Replacements in a minibinder against the crossover junction endodeoxyribonuclease RuvC from Eubacteriales

Target sequence: MKILAVDQARHGAWAVYDYEVKKLLDYGTWGFDSKNYTFEQAILHIEALLSEVIRTHDIDAVFLEDIQLRKNVQSFKKLAQLQGVLVNMCEKTNILYNLVAPTQWQNYCKARGRTTKEIKSKITSVEPTGKKTSKILSLQAARDIYGIVTENDNLADAVMIGHYVVNNIKIGSEDDFNEKERDD

Starting binder sequence: MSDDDPGEFDLLPQLKKFLAKRIIKYIKEIPNVDYKNKKEVEKQAKKLFKAQEKSLAKQLRKFGIKSDEEIKKLLKKMEKKIVKEVIEEFKKQ

This is the structural model for those sequences.
């Protein structure tokens, strides 16, 4: 089974995993900045790019980072529009999809701290150079686990979303395999 | 922070829900179906499930379910649950 993890925005990334062997197979990034693209144009390009990744890698399930309520209502509305387009893309192509809460994958990957002191205690080799603290820990985790050395926060996030997902997929329960006929 | 039990992504319930939704959609596209007749809805749901059964078996193998016997049991259980969900959905309408 092949899964696709996505960190979607104007600048984003994707990562492809083989679920059975827990292996990162491929990844990529994009950037459709506002200087060159309206947000609507960026949405079209992102959908086209991810549709091609889904087709070329025979993706069985897509995992999108869920949007978070933020101070900027306009950014939240735009990200919700993009999420809606990508969900519709999965529905049209009969591909399973899930939304992945940022706090869940960040906690699992040790890419989260509540205080500056806690975060600094987890930093081993990446300088905190004006990046958000969650981004620093994500960059470190992607390097330590997958050997990916990058300054691209979106790539690190997509890789670590996929790491969380591939280790937390469940294929049915005991009740699914124990046939019992009930008329209750 | 969060508890030590991270969220799980159970794909089998999602697959069942997705298939039920598609079967409901396809039944609505069939002309002259009496949606209030349980037997007629059941017949159409079973027919539409059977039409997809080989594709579903292939997908379950891709999920890592390698035993033909386990796949057969799962498909039979899925059909029963999906047909029931489809009948209940049309009762609401």
């Amino acid at each position: 089974m092949k899964i696709l993890a996505v960190d979607q925005a104007r600048h984003g990334a994707w990562a492809v995993y083989d679920y059975e062997v827990k292996k990162l197979l491929d990844y990529g990034t994009w950037g459709f900045d506002s200087k060159n693209y309206t947000f609507e144009q960026a949405i079209l390009h992102i959908e086209a790019l991810l549709s091609e990744v889904i087709r070329t890698h025979d993706i069985d399930a897509v995992f999108l980072e869920d949007i978070q309520l933020r101070k900027n209502v306009q950014s939240f509305k735009k990200l919700a529009q993009l999420q809606g387009v990508l969900v519709n893309m999965c529905e049209k192509t009969n591909i399973l999809y899930n939304l992945v809460a940022p706090t869940q994958w960040q906690n699992y990957c040790k890419a989260r701290g509540r205080t500056t002191k806690e975060i600094k205690s987890k930093i081993t080799s990446v300088e905190p150079t004006g990046k958000k603290t969650s981004k620093i820990l994500s960059l470190q985790a992607a390097r330590d686990i997958y050997g990916i050395v990058t300054e691209n926060d979106n790539l690190a996030d997509a890789v670590m979303i996929g790491h969380y997902v591939v280790n937390n997929i469940k294929i049915g329960s005991e009740d699914d395999f124990n046939e019992k006929e009930r008329d209750d | 922070m969060s508890d030590d039990d991270p969220g799980e992504f159970d794909l089998l319930p999602q697959l069942k829900k997705f298939l039920a939704k598609r079967i409901i959609k396809y039944i609505k596209e069939i002309p002259n179906v009496d949606y209030k007749n349980k037997k007629e809805v059941e017949k159409q749901a079973k027919k539409l499930f059977k039409a997809q059964e080989k594709s579903l078996a292939k997908q379950l193998r891709k999920f890592g379910i390698k035993s033909d016997e386990e796949i057969k049991k799962l498909l039979k259980k899925m059909e029963k649950k999906i047909v029931k969900e489809v009948i209940e959905e049309f009762k609401k309408q």

All structures and all changes in binding described here were computed, and none was checked by experiment.

Round 1. Asp10→Thr altered a residue in the binder's N-terminal loop that lay against target Lys170. The replacement was predicted to be beneficial, and the variant became the current lead. Thr10 kept the same neighbor. Elsewhere, binder Lys73 gained a salt bridge to target Glu174 and binder Lys81 a hydrogen bond to target Asn178, while binder Lys62 lost its backbone hydrogen bond to target Met1. Removing a negative charge may have suited the acidic stretch that follows target Lys170, although the contacts of Thr10 itself did not explain the gain.

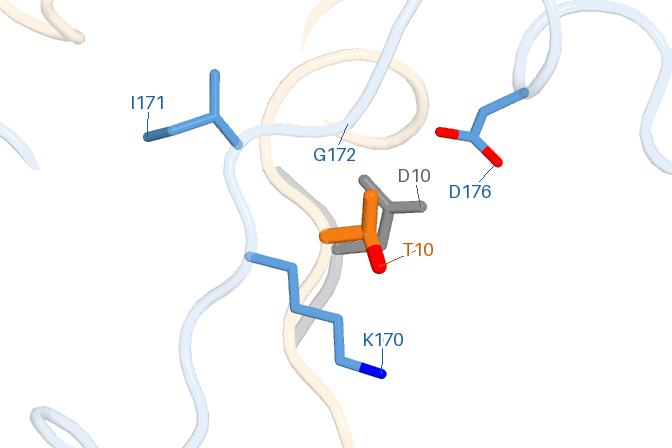
Asp10→Thr beside target Lys170, Ile171, Gly172 and Asp176, with the old side chain in gray, the new one in orange and target residues in blue. Dashes in these pictures mark polar contacts in a single prediction; the description keeps to bonds found in a majority of the models.

Round 2. Gly7→Val/Arg22→Trp changed a loop glycine whose backbone was hydrogen-bonded to target Tyr164 and a helix 1 arginine that was hydrogen-bonded to target Asn94. The pair was expected to hurt binding and was not kept. Val7 preserved the backbone bond and reached target Gln104, but Trp22 found no lasting partner, and binder Leu74 parted from target Phe177. Losing the polar link to Asn94 was a plausible cause, though a valine in the loop could also have contributed.

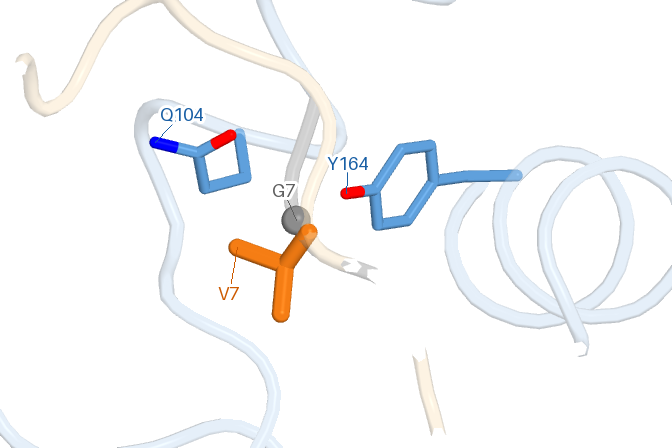
Gly7→Val with target Gln104 and Tyr164.

Round 3. Phe9→Leu/Lys77→Glu involved both the N-terminal loop and helix 3. Binder Phe9 had nestled among target Phe63, Asn98, Val100, Tyr164, Val165, Asn168 and Ile169, while binder Lys77 had touched target Phe177 and formed a salt bridge with target Glu174. The prediction was strongly deleterious, and the current lead stood. The variant could not be placed reliably on the target. Leucine may have underfilled the largely hydrophobic site of the phenyl ring, and Glu77 would have faced a like charge, but the two effects could not be separated.

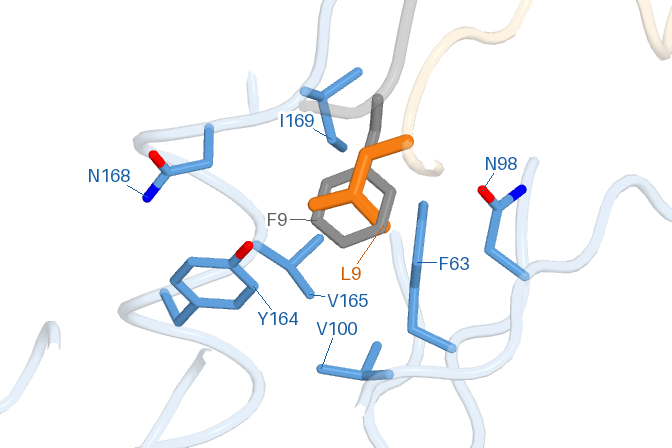
Phe9→Leu among target Phe63, Asn98, Val100, Tyr164, Val165, Asn168 and Ile169.

Round 4. Phe18→Trp enlarged a helix 1 side chain that rested on target Asn94, Leu96 and Tyr97. This replacement was expected to hurt and was discarded. Trp18 retained Asn94 and Leu96 but lost Tyr97. In addition, binder Phe63 left target Leu96 and binder Ile65 left target Ile171. The indole was probably too bulky to lie along this target strand without disturbing the neighboring contacts.

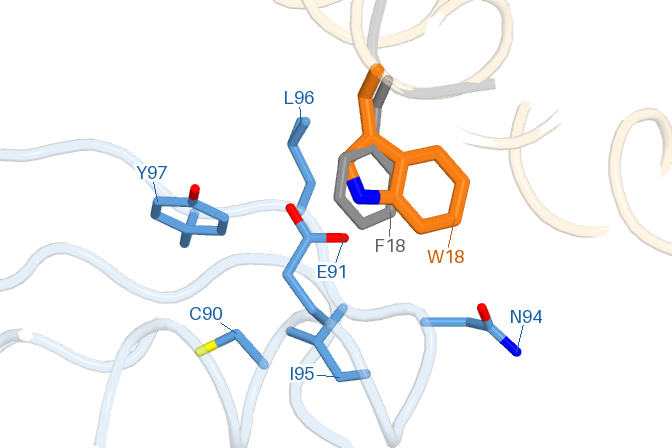
Phe18→Trp near target Asn94, Ile95, Leu96 and Tyr97.

Round 5. Gln14→Asp/Arg22→Asp replaced helix 1 residues that were hydrogen-bonded to target Asn98 and Asn94, respectively. Together they were predicted to be highly deleterious, and neither was carried forward. No dependable model of the complex emerged. The short aspartates may have failed to reach the asparagines, and they added negative charge opposite a surface that already carried target Asp60 and Glu91.

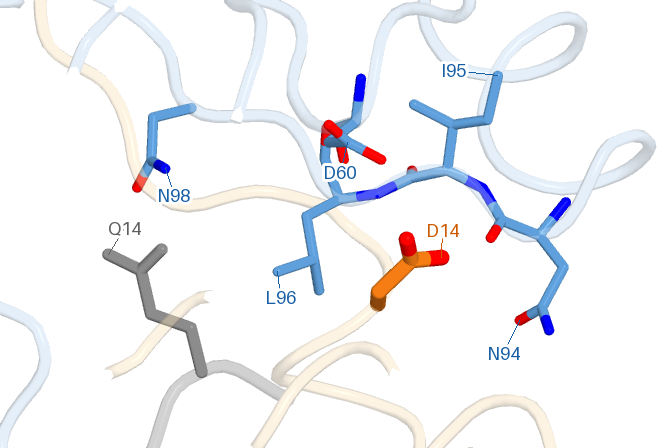
Gln14→Asp, overlaid on the earlier design's pose, with target Asp60, Asn94, Leu96 and Asn98.

Round 6. In Phe9→Met/Thr10→Glu, the ring seated between target Phe63, Asn98 and Ile169 was exchanged along with the threonine beside target Lys170. The combination was expected to hurt greatly and was dropped. Its position on the target was too uncertain for contacts to be assigned. As in round 3, an aromatic ring had been lost from position 9, suggesting that a hydrophobic chain alone was not enough there. Glu10 also restored the charge removed in round 1, so either replacement could have been responsible.

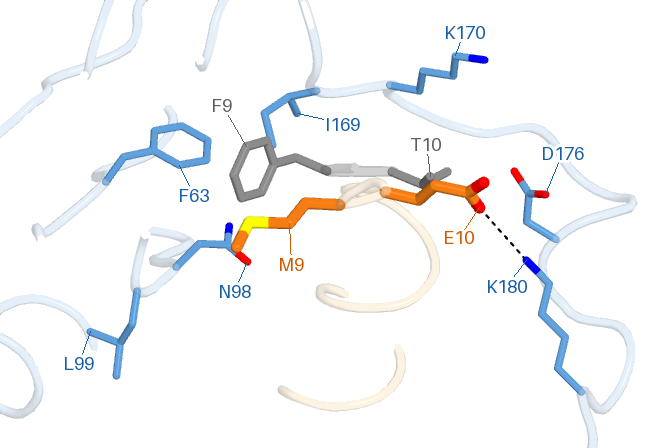
Phe9→Met/Thr10→Glu with target Phe63, Asn98, Ile169, Lys170 and Asp176.

Round 7. Lys62→Leu/Phe63→Tyr modified adjacent residues of helix 2. The lysine had formed a salt bridge with target Asp60, and the phenylalanine had touched target Met1, Leu96 and Ile171. A strongly deleterious effect was predicted, leaving the current lead unchanged. The calculation gave no trustworthy binding arrangement. Leucine could not maintain the salt bridge, and tyrosine would have brought a hydroxyl into nonpolar surroundings; either or both may have mattered.

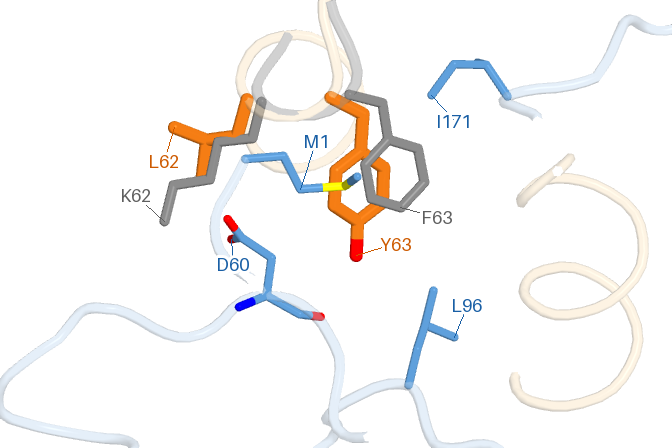
Lys62→Leu/Phe63→Tyr, superposed on the earlier design's pose, with target Met1, Asp60, Leu96 and Ile171.

Round 8. Phe63→Arg changed only the binder's helix 2 ring that contacted target Met1, Leu96 and Ile171. It was expected to hurt binding severely and was rejected. The binder no longer settled into a credible position. Because this replacement was made alone, the loss could be assigned to position 63, where a charged guanidinium group was probably costly to bury against a hydrophobic patch.

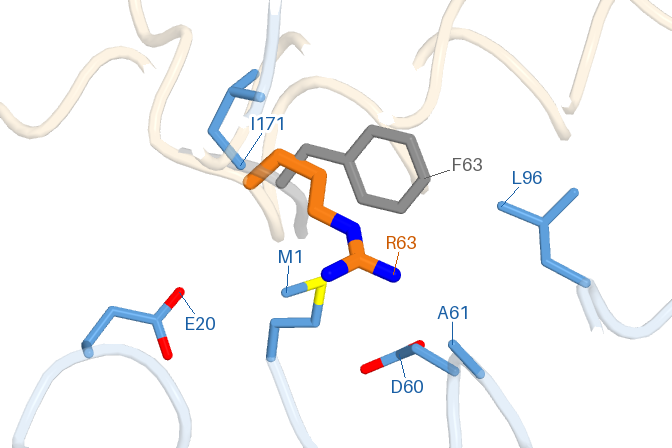
Phe63→Arg, placed on the earlier design's pose, with target Met1, Asp60, Leu96 and Ile171.

Round 9. Leu12→Val/Met78→Ile/Lys81→Arg spanned helices 1 and 3. Binder Leu12 had lain along target Ile171, Gly172, Ser173 and Phe177, with a backbone hydrogen bond to Ile171. Binder Met78 had also touched Phe177, and binder Lys81 had been hydrogen-bonded to target Asn178. The set was predicted to be very deleterious and was not adopted. No reliable complex was obtained. Shorter, β-branched side chains may have fitted poorly in the helices and around Phe177, but no single replacement could be blamed.

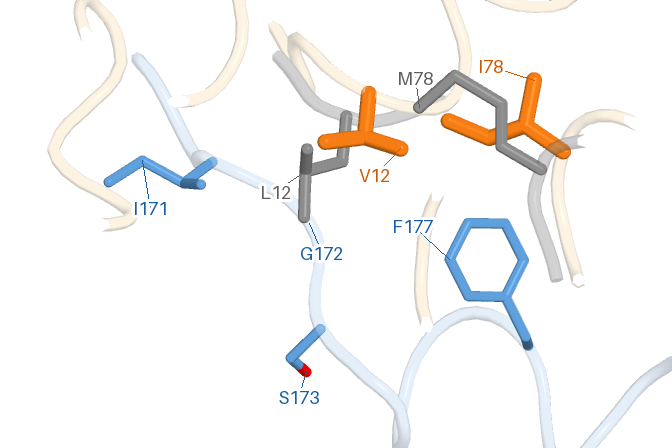
Leu12→Val/Met78→Ile with target Ile171, Gly172, Ser173 and Phe177.

Round 10. Glu8→Asp/Lys62→Asn/Ile65→Thr affected binder residues that formed salt bridges with target Lys170 (Glu8) and Asp60 (Lys62), and a loop isoleucine that leaned on target Ile171. These replacements were expected to hurt considerably, so the current lead was retained. The variant's placement remained unresolved. Like round 7, this round removed the positive charge facing Asp60, and it also made a hydrophobic contact more polar. Both were plausible, unseparated causes.

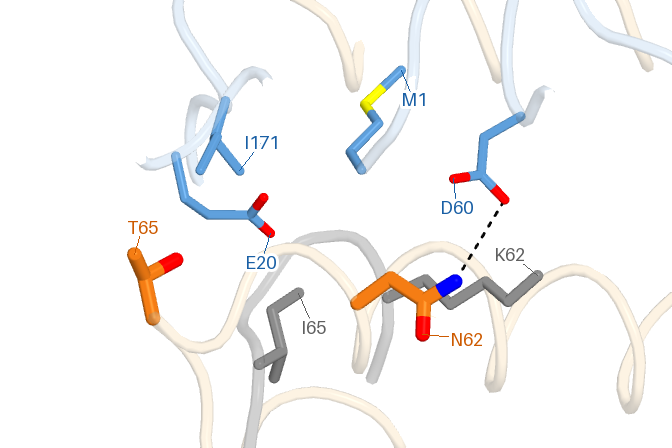
Lys62→Asn/Ile65→Thr with target Met1, Glu20, Asp60 and Ile171.

Round 11. Arg22→His/Met78→Ile revisited the binder's hydrogen-bond partner for target Asn94 and its methionine against target Phe177. The pair was predicted to be deleterious and was set aside. Ile78 still touched Phe177, whereas His22 made no persistent contact. Binder Gln14 shifted its hydrogen bond from target Asn98 to the backbone of target Tyr97, and the backbone pairing of binder Phe9 and Leu11 with the target was rearranged. Histidine was probably too short to reach Asn94, although a cost from Ile78 was not excluded.

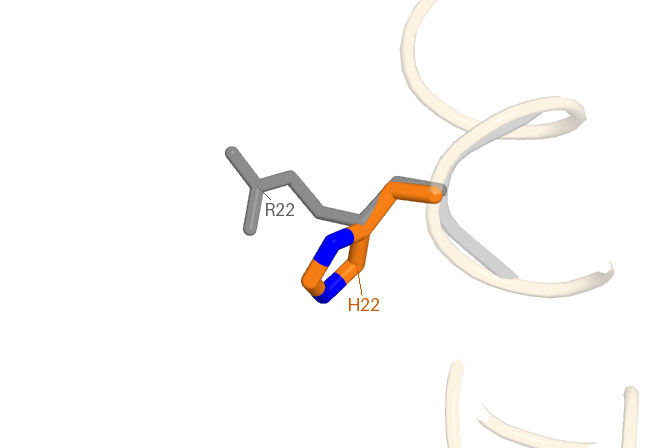
Arg22→His, with the old binder laid onto the new pose and no target residue near enough to be drawn.

Round 12. Glu8→Arg/Phe18→Gln/Lys81→Arg replaced the binder glutamate paired with target Lys170, the ring resting on target Asn94, Leu96 and Tyr97, and the lysine bonded to target Asn178. The combination was expected to help, and it became the current lead. Gln18 stayed against Leu96 and Tyr97 and formed hydrogen bonds to the backbone of target Ile95 and Tyr97. Arg8 only grazed target Asn98, and Arg81 made slight contact with target Phe177 and Glu179. Binder Leu11 gained a backbone bond to target Ile171, while binder Phe9 lost target Val165 and Asn168. An amide able to satisfy the exposed edge of a strand offered the likeliest explanation, but the added positive charge may also have suited this acidic target.

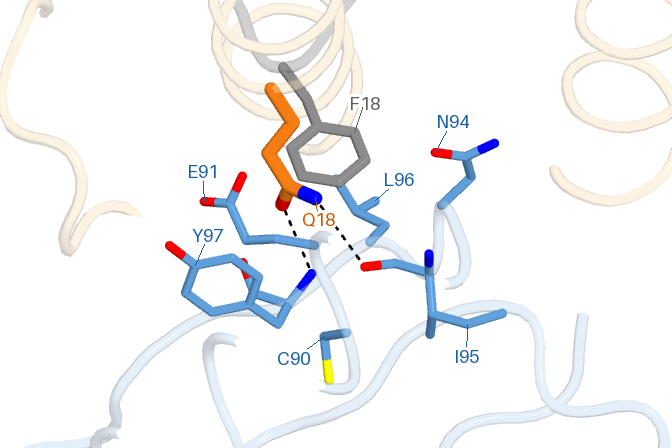
Phe18→Gln with target Glu91, Asn94, Ile95, Leu96 and Tyr97.

Round 13. Pro13→Ser/Phe63→Met exchanged a helix 1 proline next to target Asp176 and the helix 2 ring on target Met1, Leu96 and Ile171. The result was predicted to be beneficial, and both replacements entered the current lead. Ser13 remained beside Asp176, and Met63 kept Ile171. Binder Thr10 now touched target Gly172 and was hydrogen-bonded to Asp176, while binder Phe9 lost a backbone bond to target Lys170. Removing the proline may have let the start of helix 1 settle closer to Asp176. Methionine, unlike arginine, preserved the nonpolar character of position 63, though its own contribution was unknown.

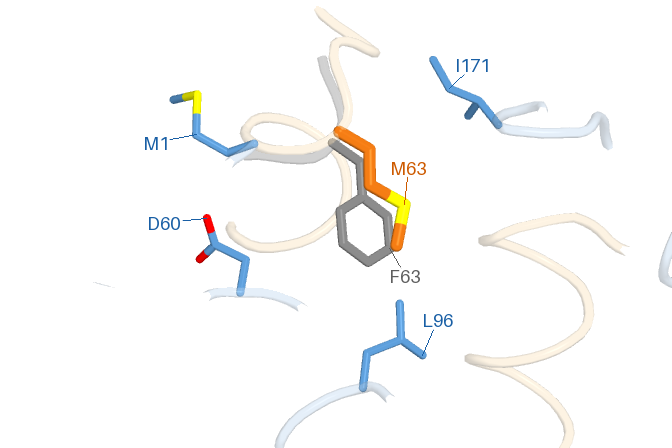
Phe63→Met with target Met1, Asp60, Leu96 and Ile171.

Round 14. Lys21→Arg/Tyr26→Met altered a helix 1 lysine that formed a salt bridge with target Glu91 and a tyrosine that only brushed target Asn94. This pair was expected to help and was carried forward as the current lead. Arg21 held the salt bridge and added a hydrogen bond to target Tyr97, while Met26 had no stable target partner. Target Leu96 was now contacted by binder Leu15 in place of Leu11 and Gln14. The ability of a guanidinium group to engage Glu91 and Tyr97 at once was a reasonable explanation, although Arg21 was not tested alone.

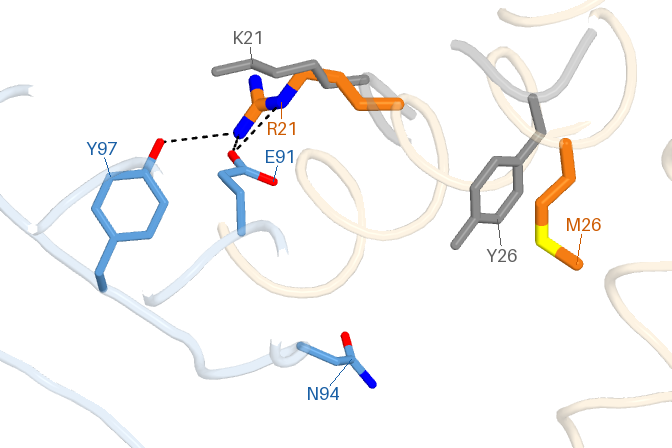
Lys21→Arg/Tyr26→Met with target Glu91, Asn94 and Tyr97.

Round 15. Arg22→Lys/Glu88→Lys changed the binder arginine bonded to target Asn94 and a helix 3 glutamate lying near the like charge of target Glu179. The effect was predicted to be neutral, and the current lead stayed in place. Lys22 reproduced the hydrogen bond, and Lys88 formed no regular contact. Set beside the tryptophan, aspartate and histidine variants, this suggested that position 22 called for a long, flexible hydrogen-bond donor. Relieving the apparent repulsion at position 88 brought no evident gain.

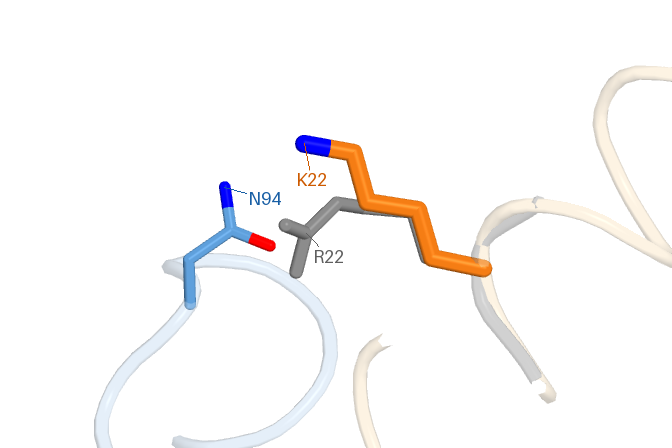
Arg22→Lys beside target Asn94.

Round 16. Lys16→Gly removed a helix 1 side chain that lay against target Phe177. The replacement was expected to hurt and was not retained. Gly16 hardly reached the ring, and binder Lys77 also lost contact with it. Binder Arg81 traded its contact with target Glu179 for a hydrogen bond to the backbone of target Asn178. The aliphatic part of Lys16 had probably helped to enclose Phe177, and glycine may also have weakened the helix.

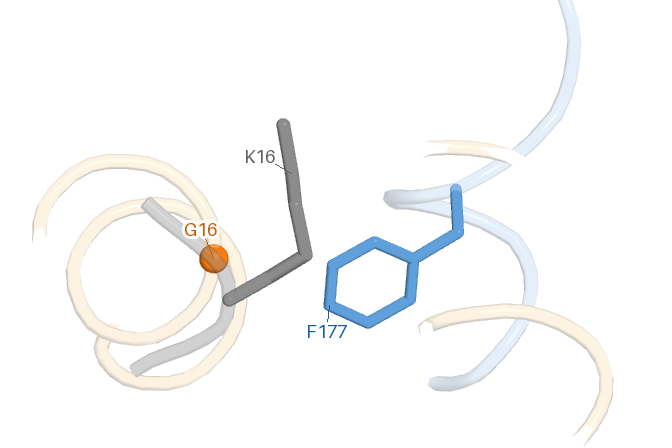
Lys16→Gly beside target Phe177.

Round 17. Thr10→Val/Gln18→Arg replaced the binder threonine hydrogen-bonded to target Asp176 and the glutamine bonded to the backbone of target Ile95 and Tyr97. The prediction was strongly deleterious, and the variant was discarded. No convincing bound arrangement was found. Valine resembles threonine in shape but lacks the hydroxyl, and arginine cannot both donate and accept hydrogen bonds as an amide does. Either loss may have been responsible.

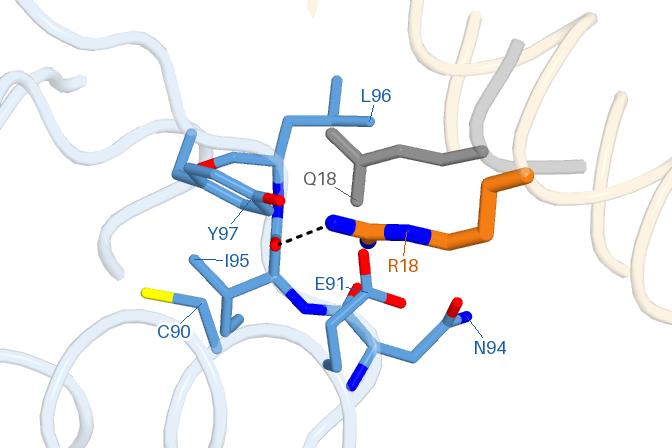
Gln18→Arg with target Glu91, Ile95, Leu96 and Tyr97.

The best design overall was that of round 14, carrying Glu8→Arg/Asp10→Thr/Pro13→Ser/Phe18→Gln/Lys21→Arg/Tyr26→Met/Phe63→Met/Lys81→Arg. It was predicted to bind far better than the starting design, and its interface was modelled with confidence.

Final binder sequence: MSDDDPGRFTLLSQLKKQLARRIIKMIKEIPNVDYKNKKEVEKQAKKLFKAQEKSLAKQLRKMGIKSDEEIKKLLKKMEKRIVKEVIEEFKKQ

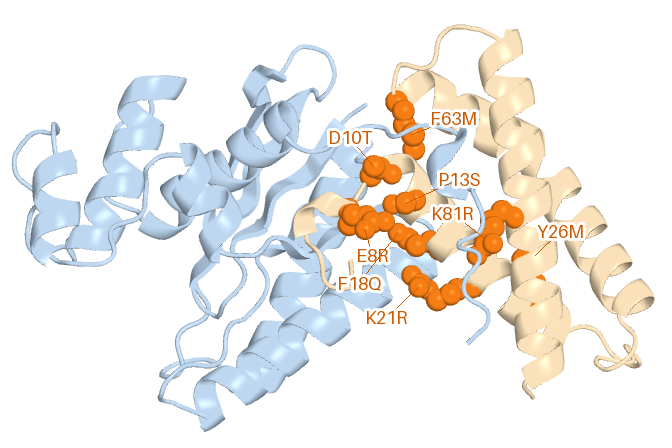
The whole final complex, with the target in pale blue, the binder in pale orange and side chains that differ from the start as orange spheres.

Taken together, the predictions favored a hydrophobic center on the binder. Phe9 lay against target Phe63, Asn98 and Ile169, while Leu11 and a nonpolar residue at position 63 covered target Met1 and Ile171. The backbone of binder Leu11 and Leu12 paired with target Lys170 and Ile171, and binder Leu12, Lys16, Leu74, Lys77 and Met78 surrounded target Phe177.

Around this center, the predictions favored polar side chains matched to their partners: threonine at binder position 10 for target Asp176, glutamine at 18 for the backbone of target Ile95 and Tyr97, arginine at 21 for target Glu91 and Tyr97, and arginine or lysine at 22 for target Asn94. Binder lysines at 62, 66, 73, 77 and 84 complemented target Asp60, Glu20, Glu174 and Glu179.

Single replacements argued against arginine at binder position 63, tryptophan at 18 and glycine at 16. With less certainty, because they came in combination, the predictions also disfavored losing the ring at 9, shortening Leu12, removing the positive charge at 22, 62 or 77, and adding acidic residues opposite this acidic surface.